The target is a phage head completion protein from Clostridium.

Target sequence: MNYNLNNKIEVWDKVEVENELGEIEHKFAKIKNIWSYVVPTGGTKKDNSAEIKIKVIIRKLSLKEINNSMYFIYNKQRFNIDYHLPRFDNNDFIEVYCTLVVE

Starting binder sequence: NEEDEEEVELDDFERDIFEAAGDLRRREVQRFMDWLYIRDDRRTRRVVVLRLQDPEAFRELVQEVVRLFKEARQ

Co-folded model of the target and the binder:
């Protein structure tokens, strides 16, 4: 399957910065943009609220490591990363499964 | 003008990279950032940190790695 990677998403992660006192703090910052194909995987109604999930398909080299502090911004909304899987049919791509953060 | 234009829109981060480099084409900004990330994730993150905390060092680092990017393309 050919993917049109035409959605630009932001990758945010923790970085170490110094505060005004010279102490190291962690701050979230955008580390890069990546091109992606975004697919809704469904919203489900559970006991308490609708949960919106997406699948984000990217080239593997666009994000070589996905760590626990990373999240995506897509359409100015935050999506937490649940897990990721390599594409079975194309080793150059990964699928990243995400859930919308409702605040 | 000379940057026309292909309508490559730059967000604030990409614009800061573009301006710091001085000699990177607008359409090359994303490719440069991808190249740097693939080559050296630590420097990619250092660019992000310096952008937040030390604009002069950010500019110097961006110019250094852009030079490497251009050499790698020859």
């Amino acid at each position: 399957m050919n993917y049109n990677l035409n959605n630009k998403i932001e990758v945010w992660d923790k970085v170490e910065v110094e505060n005004e006192l010279g102490e190291i703090e962690h701050k979230f910052a955008k580390i890069k943009n990546i091109w992606s194909y975004v697919v809704p995987t469904g919203g489900t109604k559970k006991d308490n609220s609708a949960e919106i999930k997406i699948k984000v398909i990217i080239r593997k080299l666009s994000l070589k490591e996905i760590n626990n502090s990373m999240y995506f911004i897509y359409n100015k909304q935050r999506f937490n990363i649940d897990y990721h899987l390599p594409r079975f049919d194309n080793n150059d791509f990964i699928e990243v499964y995400c859930t919308l953060v409702v605040e | 003008n000379e940057e026309d234009e292909e309508e490559v829109e730059l967000d604030d981060f990409e614009r800061d990279i573009f301006e710091a480099a001085g000699d990177l084409r607008r359409r090359e900004v994303q490719r440069f950032m991808d190249w740097l990330y693939i080559r050296d994730d630590r420097r990619t993150r250092r660019v992000v940190v310096l952008r937040l905390q030390d604009p002069e060092a950010f500019r110097e680092l961006v110019q250094e790695v852009v030079r490497l990017f251009k050499e790698a393309r020859q």

All structures and binding outcomes described here are computed, and none has been measured.

The first candidate, Q30L+D34Y+V48R, comes out far behind the starting design in the prediction. In the starting binder, Gln30 hydrogen-bonds to the backbone of target Asn33, Asp34 forms a salt bridge with target Lys32, and Val48 rests against target Ile31. The mutations remove both polar groups and put a charge beside a hydrophobic residue, any of which could explain why the model cannot place this binder reliably. The starting design remains the incumbent.

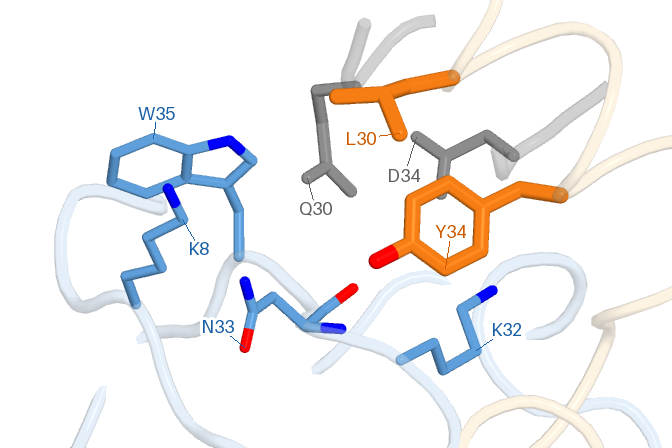
D34Y and Q30L are laid onto the earlier pose near target Lys8, Lys32, Asn33 and Trp35, with old side chains gray, new ones orange and target residues blue. These views use one predicted model apiece and draw its polar contacts as dashes; the discussion ignores those that don't recur across predictions.

E14K+Y37F+R45V+V49G leaves predicted binding about level, so the incumbent stays. The binder sits differently, however. Its Glu14 paired with target Lys8, whereas Lys14 reaches target Glu95, Tyr97 and Leu85. Binder Phe37 also meets Leu85, while Val45 and Gly49 make no lasting contact. Because the pose changes, the tie says little about whether the original site tolerates these mutations.

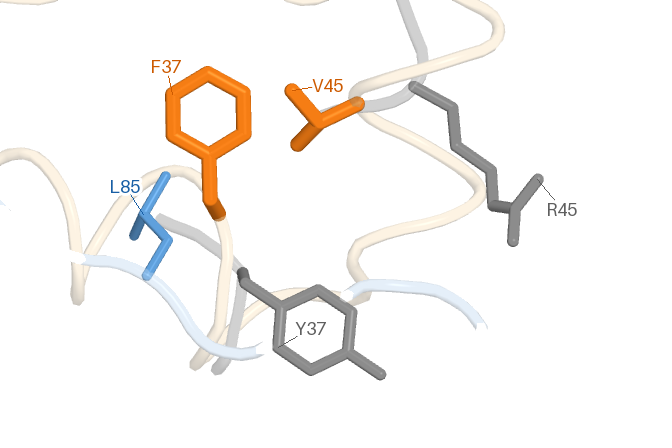
Y37F and R45V are shown with target Leu85, the old binder laid onto the new pose.

With F13S+E14N+R45E, the modelled interaction gets much weaker, and no dependable pose emerges. Binder Phe13 lay against target Lys30, while Glu14 and Arg45 formed salt bridges with target Lys8 and Asp13. Glutamate at position 45 would face a like charge, a plausible penalty alongside the loss of the ring and the other ion pair.

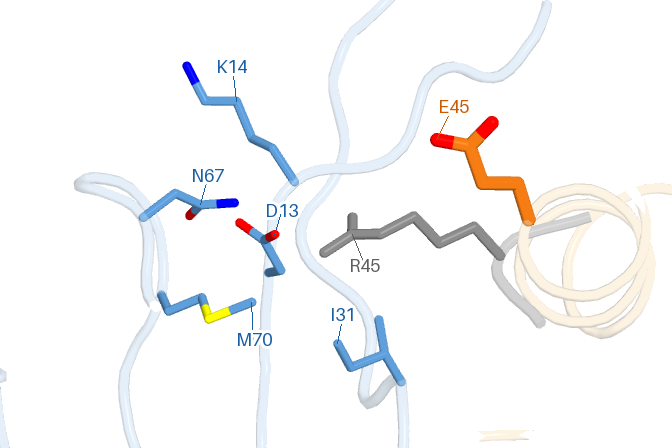
R45E is overlaid on the earlier pose near target Asp13, Lys14 and Ile31.

D11I+F13Y+D34N+V48I is far less likely to bind, by the model, and its placement is uncertain. The changes at binder positions 13 and 48 are fairly conservative, but the others remove the carboxylates that paired with target Lys30 and Lys32. This lysine-rich strand may need acidic partners, though no mutation here is tested alone.

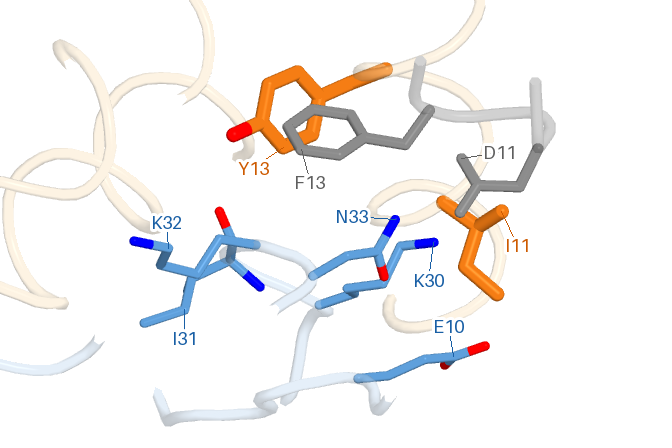
D11I and F13Y appear on the earlier pose beside target Lys30, Ile31, Lys32 and Asn33.

Predicted binding is also much weaker for F13M+Y37F+Q53T. Binder Tyr37 nestles among target Lys32, Ser62, Leu63 and Lys64 and hydrogen-bonds to the Lys64 backbone, while binder Gln53 touches target Val17 and bonds to the Glu18 backbone. Phenylalanine lacks the hydroxyl and threonine has less reach than glutamine, but without a trustworthy pose the cause stays open.

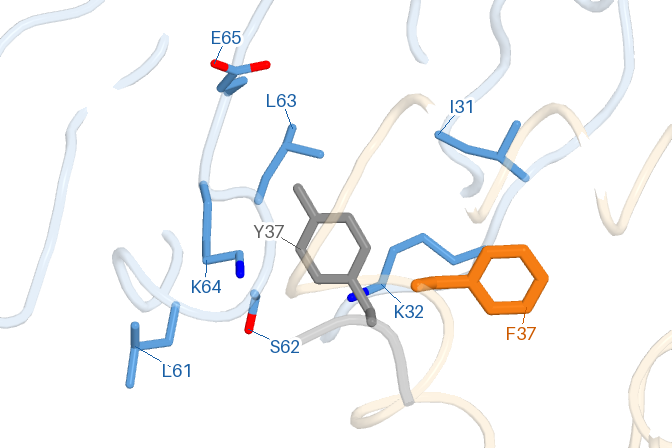
Y37F is set on the earlier pose among target Lys32, Ser62, Leu63 and Lys64.

E14Q+I38E+V48W falls far behind in the prediction, with no settled binding position. It neutralizes the partner of target Lys8, puts a charge where binder Ile38 met target Leu61, and replaces the small valine against target Ile31 with a bulky ring. Lost charge pairing, poor hydrophobic matching and crowding are all possible causes.

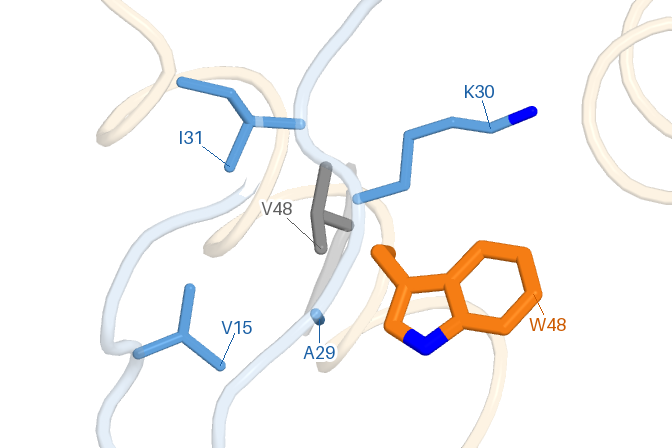
V48W is placed on the earlier pose near target Val15, Ala29, Lys30 and Ile31.

For E9A+R45K+Q53M, the modelled interaction weakens sharply and the pose becomes unreliable. Binder Glu9 only grazed target Lys8, and lysine at position 45 keeps the charge that suits target Asp13. Methionine cannot reproduce the hydrogen bond from Gln53 to the target backbone, which makes it a suspect, though an unproven one.

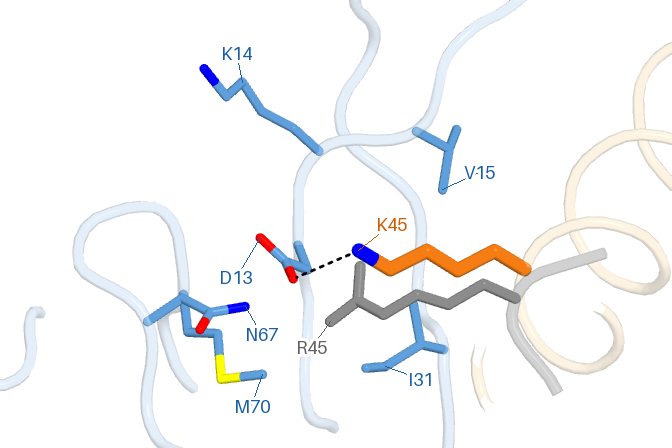
R45K is shown with target Asp13, Lys14, Val15 and Ile31.

The model rates Q30V+V49N+Q53L far less likely to bind and finds no convincing arrangement for it. Both binder glutamines hydrogen-bonded to target backbone, which valine and leucine side chains cannot do. Meanwhile, Val49 gives way to a polar residue that is probably a poorer neighbor for target Val15.

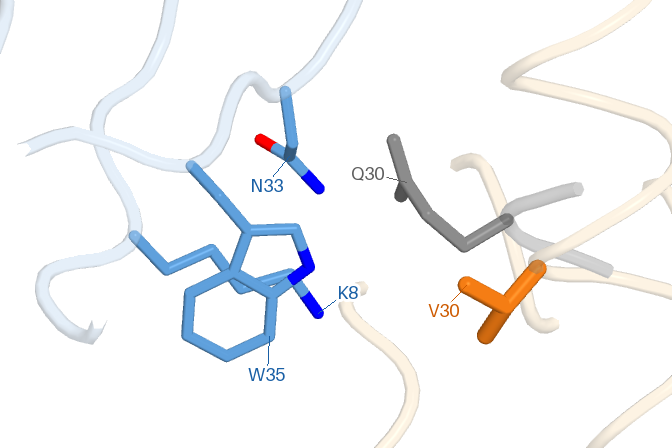
Q30V is superimposed on the earlier pose by target Lys8, Asn33 and Trp35.

D11S+L52A+Q53I brings a large drop in predicted binding, leaving the pose unresolved. Asp11, in a binder loop, paired with target Lys30 and hydrogen-bonded to Asn33, and serine cannot supply its charge. Binder Leu52 only skimmed the target, so the polar contacts at positions 11 and 53 seem the likelier losses.

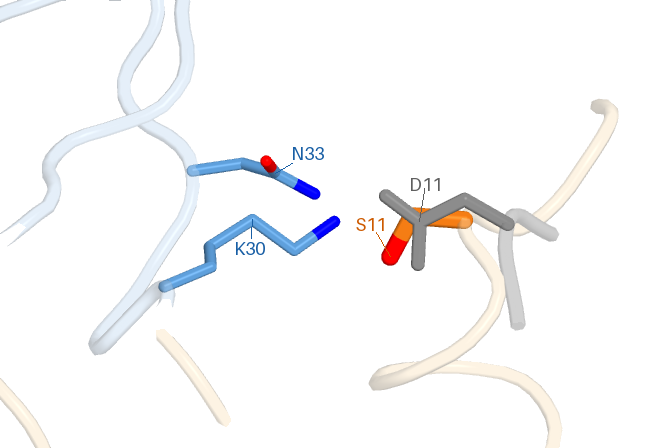
D11S is drawn on the earlier pose with target Lys30 and Asn33.

I38E alone comes out behind in the prediction. Binder Ile38 leans on target Leu61 and uses its own backbone to hydrogen-bond to target Lys64. The variant has no reliable pose to inspect, but glutamate keeps that backbone, so the likely problem is a charged side chain replacing a hydrophobic contact.

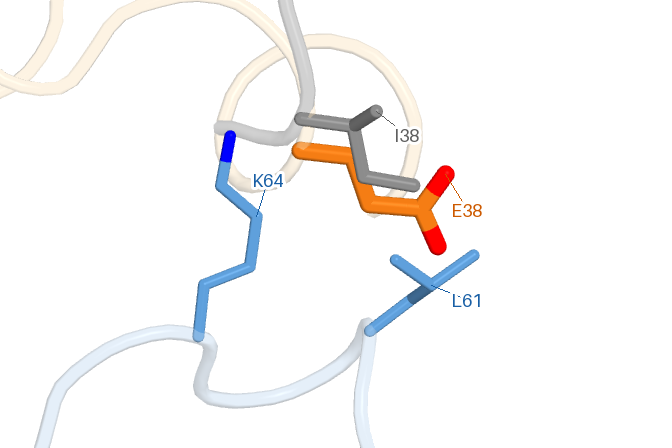
I38E is laid onto the earlier pose next to target Leu61 and Lys64.

Y37E+I38E+Q53I makes predicted binding far weaker, again with no clear placement. On top of the unfavorable I38E, it swaps the neighboring aromatic ring for another acid and removes the amide of Gln53. The larger drop suggests that at least one of these additions does further harm.

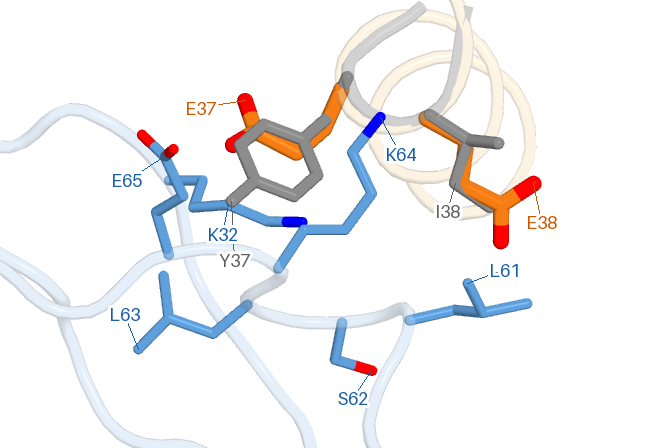
Y37E and I38E are overlaid on the earlier pose near target Lys32, Leu61 and Lys64.

With Y37S by itself, the modelled interaction gets weaker and the pose is uncertain. Serine keeps a hydroxyl but offers almost no nonpolar surface, so the binder probably loses its packing against target Lys32 and the Leu63 loop. The starting design is still the incumbent.

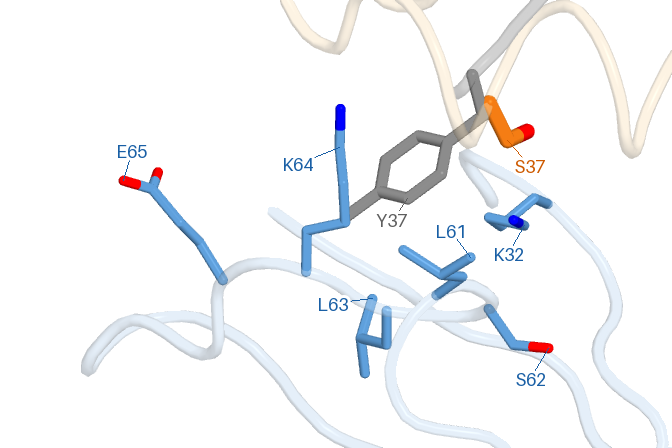
Y37S appears on the earlier pose among target Lys32, Ser62, Leu63 and Lys64.

T44S comes out ahead in the prediction and becomes the incumbent. Thr44, in the binder's fourth helix, only brushed target Ile31, and the smaller serine makes no persistent contact. The contacts do not explain this gain.

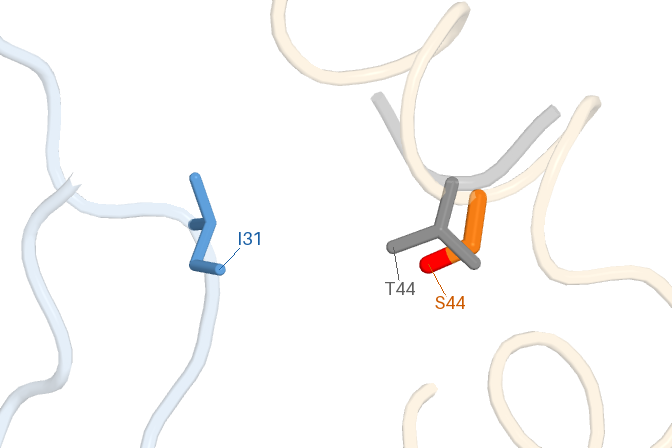
T44S is shown with target Ile31.

Built on that design, F13M+Q30M+S44L+R45K is more likely to bind, by the model, and all its mutations carry forward. Binder Gln30 had only glancing contact with target Lys8 and Trp35 in the previous incumbent, whereas Met30 lies across Lys8, Asn33, Ile34 and Trp35. Binder Leu44 now reaches target Lys32, and Met13 keeps the contact with target Lys30. Binder Lys45 retains arginine's salt bridge to target Asp13 and contact with Val15, adding packing on Ile31 and a hydrogen bond to the Lys14 backbone.

Elsewhere, binder Met33 meets target Lys32, the Glu9 backbone bonds to target Lys8, and Tyr37 bonds to the backbone of target Glu65. Lysines have long hydrocarbon stems, so covering them with nonpolar side chains plausibly helps, although no single mutation can take the credit. F13M and R45K each appeared in an earlier losing candidate, a reminder that a group's outcome is no verdict on each member.

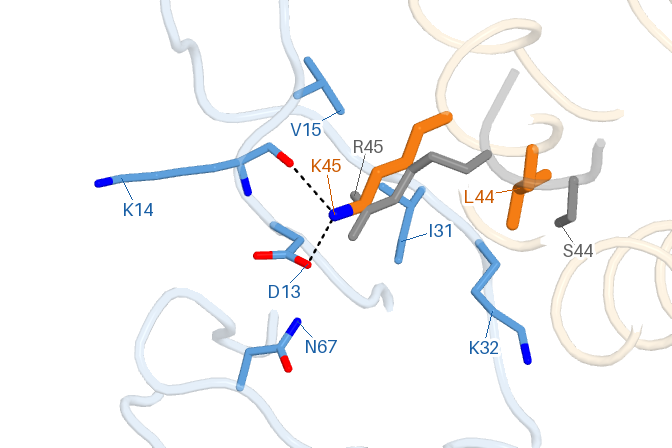
R45K and S44L are shown with target Asp13, Lys14, Val15, Ile31 and Lys32.

Predicted binding is weaker for E9P+D34G+K45H, and the incumbent holds. Binder Pro9 loses the backbone hydrogen bond to target Lys8, and Gly34 gives up the salt bridge to target Lys32. His45 touches only target Val15, no longer pairing with Asp13, as might be expected of a shorter, mostly neutral side chain. Binder Leu44 also slips off Lys32. The missing ion pairs are a reasonable explanation, and glycine may loosen the third helix too.

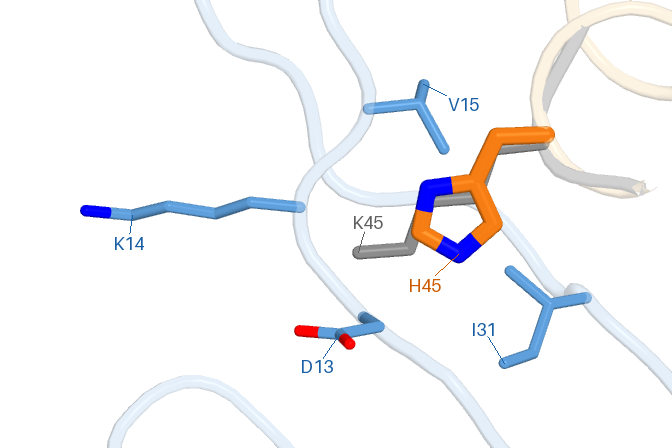
K45H is shown beside target Asp13, Lys14, Val15 and Ile31.

With E6A+Y37V+D41T, the modelled interaction gets stronger, giving a new incumbent. Binder position 6 has no stable target contact before or after. Val37 keeps the packing on target Lys32 but loses tyrosine's contacts with Leu63, Lys64 and Glu65, and Thr41 gives up aspartate's salt bridge to target Lys64. Binder Ile38 also loses its hydrogen bond to Lys64, and Lys45 leaves target Ile31.

These losses do not account for the improvement. Set beside Y37S, however, the result suggests that nonpolar contact with Lys32 matters more at position 37 than tyrosine's hydrogen bonds do.

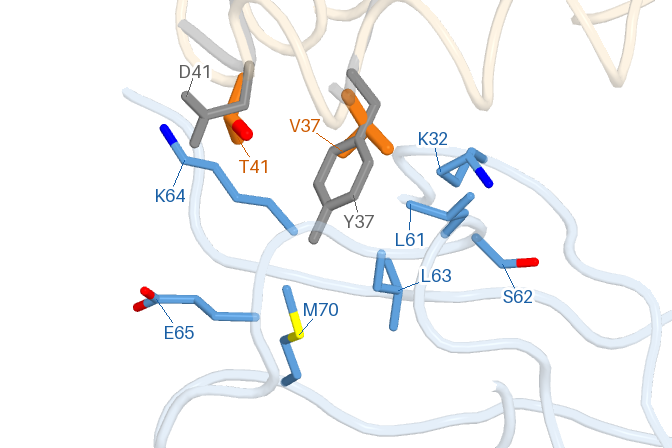
Y37V and D41T are shown with target Lys32, Leu63, Lys64 and Glu65.

This candidate is the best overall and comes out far ahead of the start in the prediction, with a confidently modelled interface. It differs from the starting binder by E6A+F13M+Q30M+Y37V+D41T+T44L+R45K.

Final binder sequence: NEEDEAEVELDDMERDIFEAAGDLRRREVMRFMDWLVIRDTRRLKRVVVLRLQDPEAFRELVQEVVRLFKEARQ

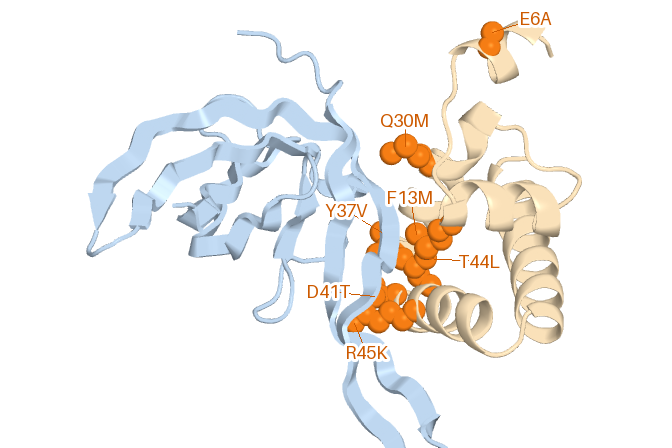
The whole final complex is shown with the target pale blue, the binder pale orange and side chains that differ from the start as orange spheres.

Against this target, the predictions favor a binder that both pairs with exposed lysines and packs along them. Acidic residues at binder positions 11, 14 and 34 meet target Lys30, Lys8 and Lys32, respectively, while a long, positive side chain at 45 meets target Asp13. Nonpolar residues surround these pairs: Met13 on target Lys30, Met30 across target Lys8 and Asn33 through Trp35, and Met33, Val37 and Leu44 around target Lys32. Branched hydrophobic residues at 38, 48 and 49 cover target Leu61, Ile31 and Val15.

The clearest things to avoid, each predicted to weaken binding on its own, are glutamate at 38 and serine at 37. Combined mutations also argue, less directly, against removing the acids at 11 and 34, reversing the charge at 45, enlarging Val48 or replacing Gln53. Polar contacts with the target's Lys64 loop, by contrast, appear dispensable in the best predicted design.